Researcher: The target is a DNA repair protein from Bacteroidota: MKRIRYLTVRFDTDIEQIEIPAFRGAVIEKVGREYDLFHNHADGTGFVYRYPFIQYKRIGRNPAIICVDEGVDAIHHFFQNQTWHIRLGNRPLELRIRDLRLNQYTLQAWEHTFRFQIRDWLALNEANYARFQHTSDEIDRIELLERVLTGNILSMAKGLDWHIDRKVRVRISAVSPPRLQRFKDQLLTSFDVEFATNVFLPDWIGLGKGVSVGFGVVKQKSKGEGRMEKRDERETPTTQHDDEY

The starting design is a 92-residue minibinder: MKYLKVIENLTKNAKTLKEAEKIKDEYEKVSDEELFPIIQKLFEELEKLIDDDDKKKKKDIYSIVIVYALNIMNEKGQIKLLKALLGIDDKN

In silico complex, binder last:
């Protein structure tokens, strides 16, 4: 198992989903380029992918910053700025903090499964897109996506220095029609997916491409009324938020 | 830092979110130089609590007091920026 710190900072203003990359750019400008965690390790730490410890999200209509583990310490550089007036394209935005949540989560592979949804999941690289397009059988397409999603979970674990001691299992129960979404200079296929896995995933954590800018956002299924009870399985979502608006 | 200890003690002793909201009024007395050290100290205390699910209300109290401090720091920075701009315009 791996224990991580998980900070959510949610700002009391509204953005559109397509504005998340601009929000990230504005935060980096305020913090300064020398703080690599805000850049998602863009400064050449080698060829090994680094899972982003700072991720930019839209929670409800609000911009938010998710700080994972070491990212929690880095957020102080943003807070040291005297004004959080930013510009999203041509519009100004004043960042007033609406909510701040700090938790410690236990990341573990369990004997039982949890149910999730993932939104705006950029599942397919060029090779897998070709494979997906040449696969006519729906079951085979689902299995391809299950392998990709399993790989995304393993990539996150590697990035968090988490050594999984049990086989990761993923089962997809629903897949949306594919949608085209712009990511950098490309139009990529995205899916909304319902799945089960034996890996606990914190709400709002990202998987796959574009994690730092709001793609592949995971949420536990069965919001509110479907939250897990802490009867005899105390380690199962023990840190889930109970005080929603 | 005379207000660091005052705010730390008020936050430690607050039992409800209503009491935590009253702590916001104490920030009027806090100097600009002291405000960020207070935020850092409150984060340190919050981190000591994150392992303890039985302390959920105390975690919520620390979180909201930190939010008040952060928003006040932002407001003070904006006012300083505005005053500097107007002072530049008003200086002959």

How does it sit?

Modeller: Mainly through helices 3 and 4. Binder F43 rests against target L7, H76, F79 and L100, and binder L70 against target F79, W84 and I97. Binder N71 and N74 hydrogen-bond to the target's backbone, and E47 forms a salt bridge with target R5. Every structure and outcome here is computed, with no measured affinity behind it.

Researcher: How does F36→L/F43→H/L70→Q alter recognition of the target?

Modeller: Predicted recognition worsens sharply, and no reliable pose emerges. All three original side chains touch target F79. Making that hydrophobic cluster smaller and more polar probably costs the fit, though the edits cannot be separated. The start remains the baseline.

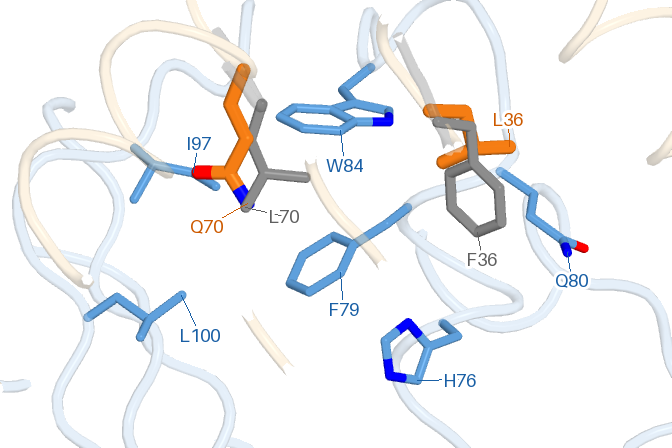
L70→Q and F36→L overlaid on the earlier pose near target F79, Q80, W84 and I97, with old side chains gray, new ones orange and target residues blue. In every panel, a dashed line is a polar contact in that particular model; the discussion ignores those that don't recur across predictions.

Researcher: Is binding enhanced by Q40→K/K57→E/N74→H?

Modeller: Yes, it is predicted to be, and this becomes the baseline. On helix 4, H74 keeps the asparagine's contacts with target T83 and W84 but drops its backbone hydrogen bond to L95. K40 and E57 make no lasting contact. Binder V67 gains target D99, and K24 no longer sits near the like-charged target R96. No single edit can take the credit.

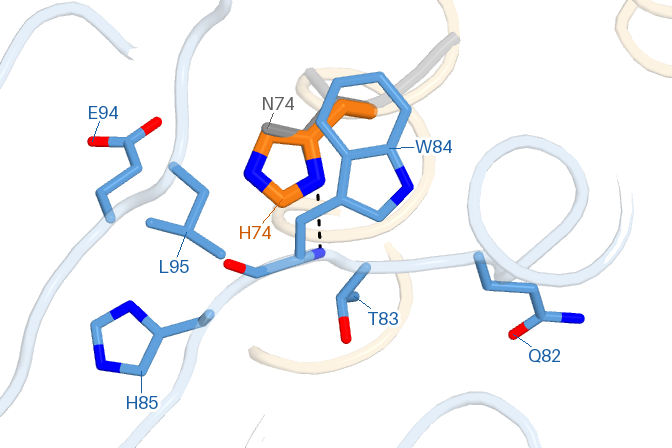
N74→H beside target T83, W84 and L95.

Researcher: Should F43→L count as a downgrade?

Modeller: Yes, a predicted downgrade, so it is dropped. The phenylalanine on helix 3 spans target L7, H76, F79 and L100, whereas leucine reaches only F79. This hydrophobic patch seems to need the broader ring.

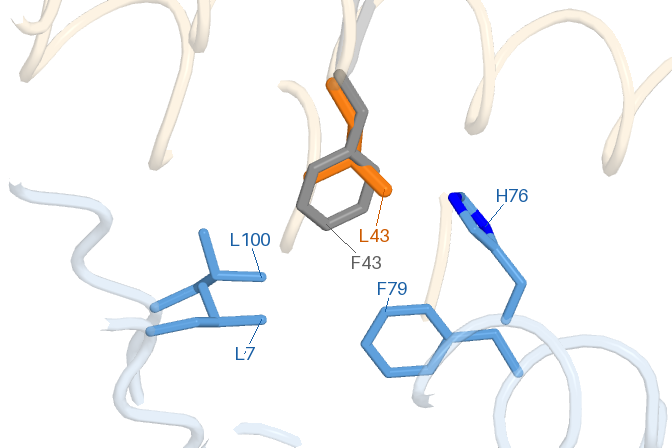
F43→L among target L7, H76, F79 and L100.

Researcher: What's the binding outcome of D60→E/N71→Q?

Modeller: No meaningful predicted shift, and the baseline stays. Both edits lengthen helix 4 side chains. Position 60 remains out of contact, while Q71 preserves the contacts with target R96 and I97, including the backbone hydrogen bond. Binder H74 loses some contact, at no evident cost.

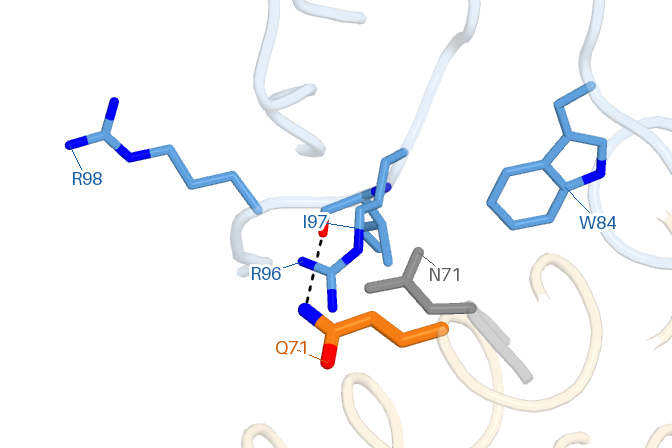
N71→Q beside target R96 and I97.

Researcher: What follows for binding from F36→V/G77→N?

Modeller: Nothing, by prediction, so neither is kept. Valine gives up the ring's contacts with target F79 and Q80, while N77 settles against target Q82, which glycine only grazes. Either F36 is dispensable or the new contact compensates.

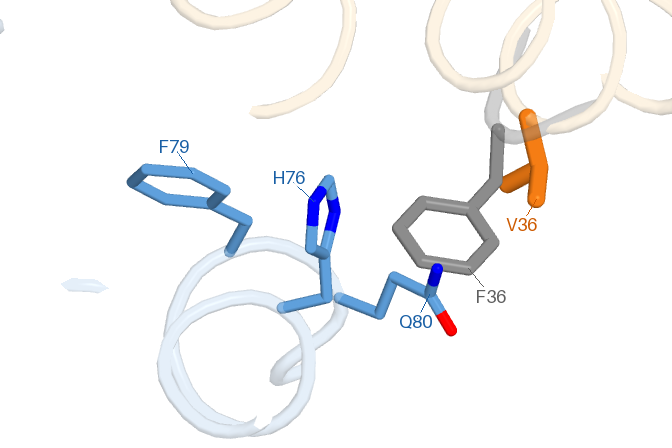
F36→V near target H76, F79 and Q80.

Researcher: Does D32→I undermine what the baseline does well?

Modeller: No, it is predicted to build on it, and is carried forward. The aspartate on helix 3 has no stable partner, but isoleucine lies against target Q82, plausibly covering that side chain's nonpolar stretch. Binder Q78 also gains a hydrogen bond to target H85.

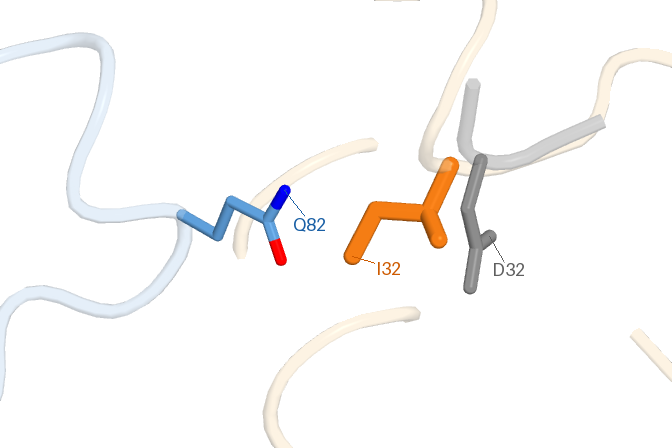
D32→I beside target Q82.

Researcher: What does N9→T/L10→A/H74→N do to recognition?

Modeller: Predicted recognition is unchanged, as is the baseline. The helix 1 positions are away from the interface. In this baseline H74 touches target T83, W84, H85, E94 and R96; asparagine retains only W84, with its backbone hydrogen bond. That cautions against crediting histidine for the earlier gain.

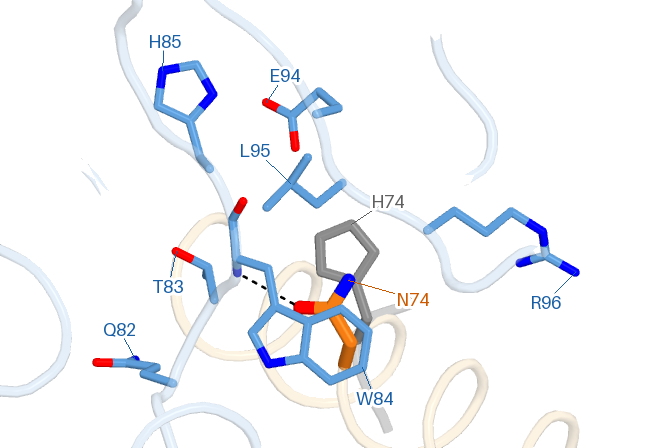
H74→N near target T83, W84, H85 and E94.

Researcher: Does I39→Y/I50→D enhance binding?

Modeller: Yes, in the prediction, giving a new baseline. Unlike isoleucine, Y39 reaches from helix 3 to target H76 and F79, offering a ring for packing and a hydrogen bond to H76. In the loop, D50 abandons contacts with target L102, N103 and Q104. Binder F43 trades target F79 and L100 for V72 and L102. Tyrosine is the likelier contributor, but is never tried alone.

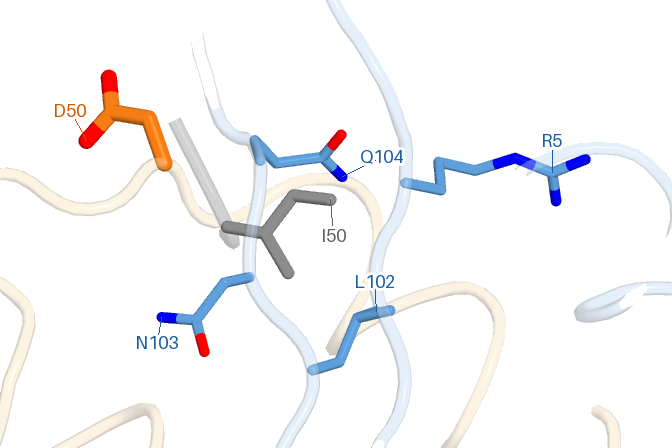
I50→D near target L102, N103 and Q104.

Researcher: Is Y39→W/K59→P/L81→M a downgrade?

Modeller: Yes, a large predicted downgrade, with no dependable pose, and it is discarded. The edits replace Y39, hydrogen-bonded to target H76; K59, bonded to the backbone of target L102; and L81, touching target T83. Proline could disrupt helix 4 and tryptophan could crowd the interface, but the cause is unresolved.

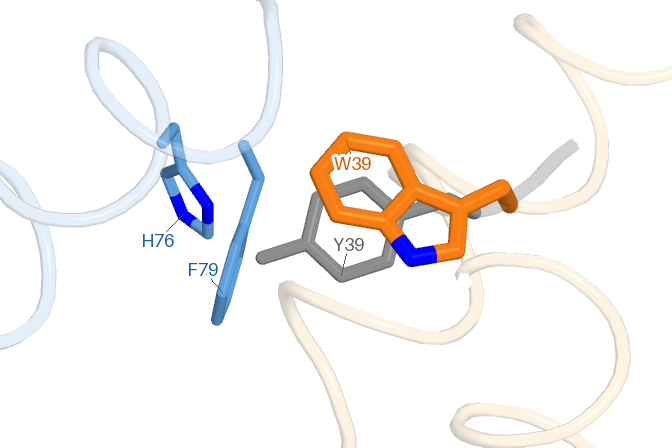
Y39→W overlaid on the earlier pose beside target H76 and F79.

Researcher: What comes of K40→L?

Modeller: No real shift in predicted binding, so lysine stays. Both side chains lean from helix 3 onto target H76, suggesting that the charge matters little.

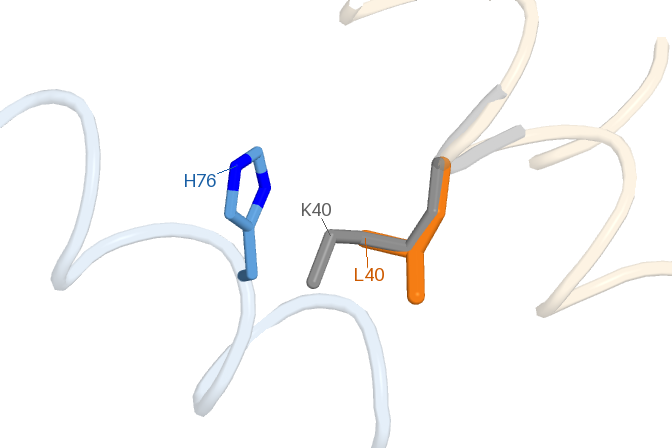
K40→L beside target H76.

Researcher: Give the consequence of F36→W/K40→F/L70→M.

Modeller: Decline, as predicted, and the baseline holds. W36 keeps target F79 and Q80 but loses H76, which F40 touches just as lysine does. M70 keeps target F79 and I97 but exchanges W84 for L100. Bulkier rings or the loss of W84 could be responsible.

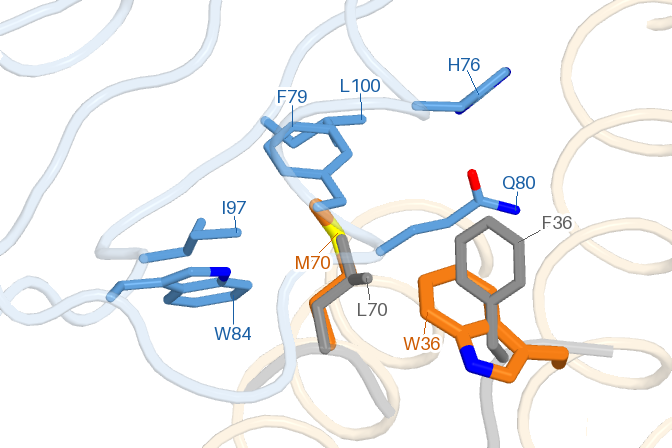
L70→M and F36→W around target H76, F79, W84 and I97.

Researcher: Does I32→R/K40→P/F43→Y undermine the baseline?

Modeller: Yes, predicted binding weakens, and it is set aside. R32 swaps contact with target Q82 for backbone hydrogen bonds to Q80 and N81. P40 leaves target H76 and may distort helix 3. Y43 bonds to the backbone of target V72 but loses L7 and L102. The new hydrogen bonds apparently fail to repay those losses.

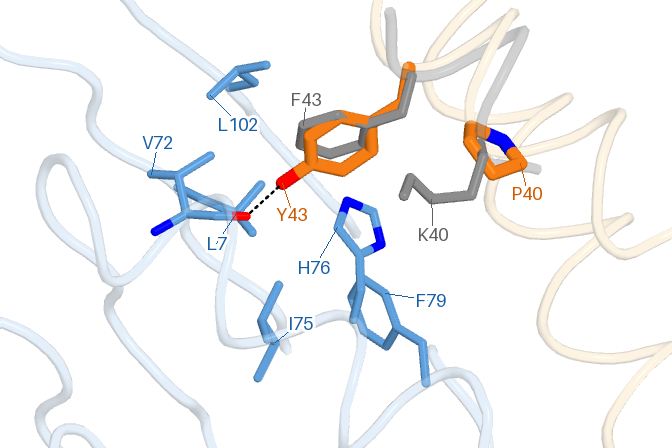
F43→Y and K40→P near target L7, V72, H76 and L102.

Researcher: How does F36→H/M73→V/G77→N alter recognition?

Modeller: Predicted recognition holds level, and the baseline stands. H36 loses target H76 and F79 and only brushes Q80, while V73 gives up marginal contacts. N77 hydrogen-bonds to the backbone of target Q82, which binder I32 no longer touches, and Y39 gains target Q80. Gains may again offset losses.

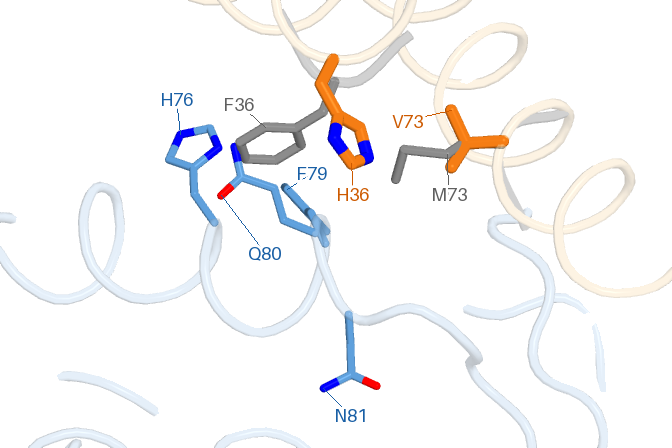
F36→H and M73→V near target H76, F79, Q80 and N81.

Researcher: Is binding enhanced by K59→R/L70→R/L81→E?

Modeller: No, it is predicted to be greatly diminished, without a trustworthy pose, so none is kept. These helix 4 positions ordinarily meet the target's L102 backbone, F79/W84/I97 patch and T83, respectively. Burying arginine in that hydrophobic patch is a plausible cause, though not an isolated one.

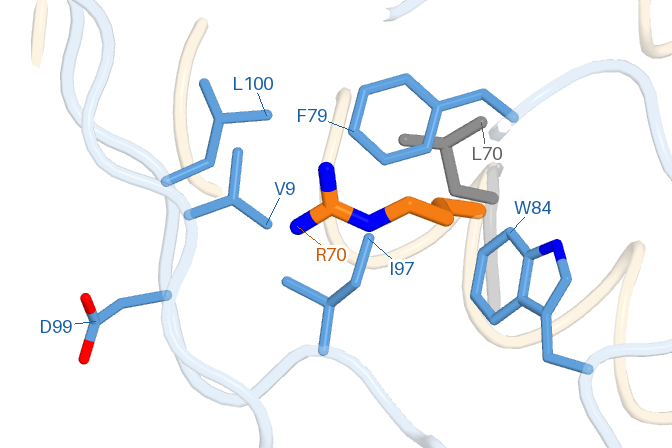
L70→R overlaid on the earlier pose among target F79, W84 and I97.

Researcher: Would L49→M be a downgrade?

Modeller: No, a predicted lateral move, and it is not adopted. Either loop side chain merely skims target Q104, so there is probably little to gain or lose.

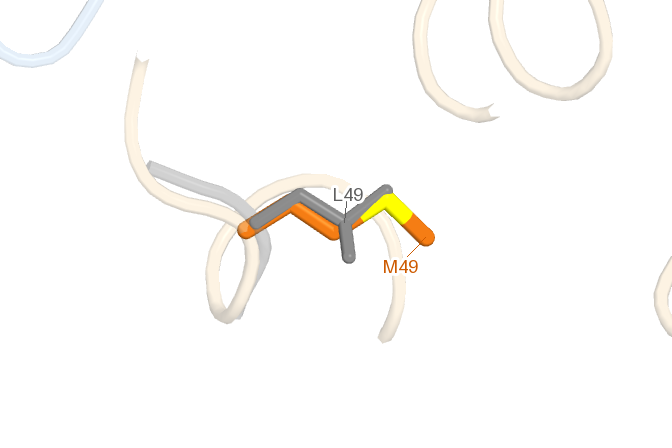
L49→M, with no target residue close enough to be drawn.

Researcher: Which design is best overall?

Modeller: The one carrying D32→I/I39→Y/Q40→K/I50→D/K57→E/N74→H, predicted to bind far better than the start, with a confidently modelled interface: MKYLKVIENLTKNAKTLKEAEKIKDEYEKVSIEELFPIYKKLFEELEKLDDDDDKKEKKDIYSIVIVYALNIMHEKGQIKLLKALLGIDDKN

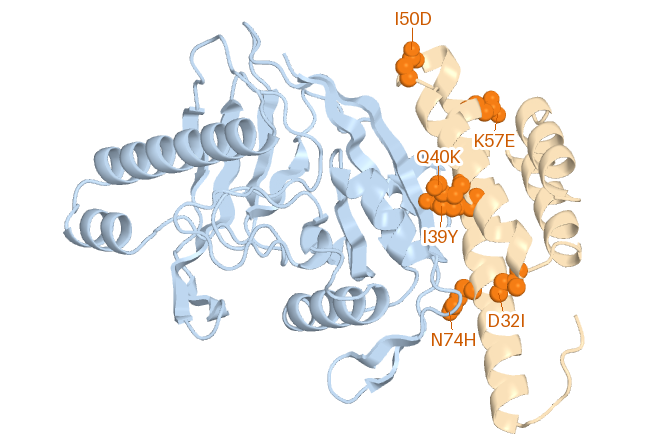
The final complex, with the target pale blue, the binder pale orange and side chains that differ from the start as orange spheres.

Researcher: What does this target want from a binder?

Modeller: The predictions favor hydrophobic coverage bordered by hydrogen bonds. On the binder, keep phenylalanine at 43 against target L7, V72, H76 and L102, and use isoleucine rather than aspartate at 32, beside target Q82. Single edits support both choices. Combined edits point to tyrosine at 39 for target H76 and F79, and leucine at 70 for target F79, W84 and I97.

Binder 71 and 74 suit polar side chains that bond to the target's backbone: asparagine or glutamine at 71, histidine or asparagine at 74. Positions 36, 40 and 49 allow some latitude. Avoid shrinking F43 to leucine and, more tentatively, placing polar or charged residues at 70, tryptophan at 36 or 39, or proline within the binding helices.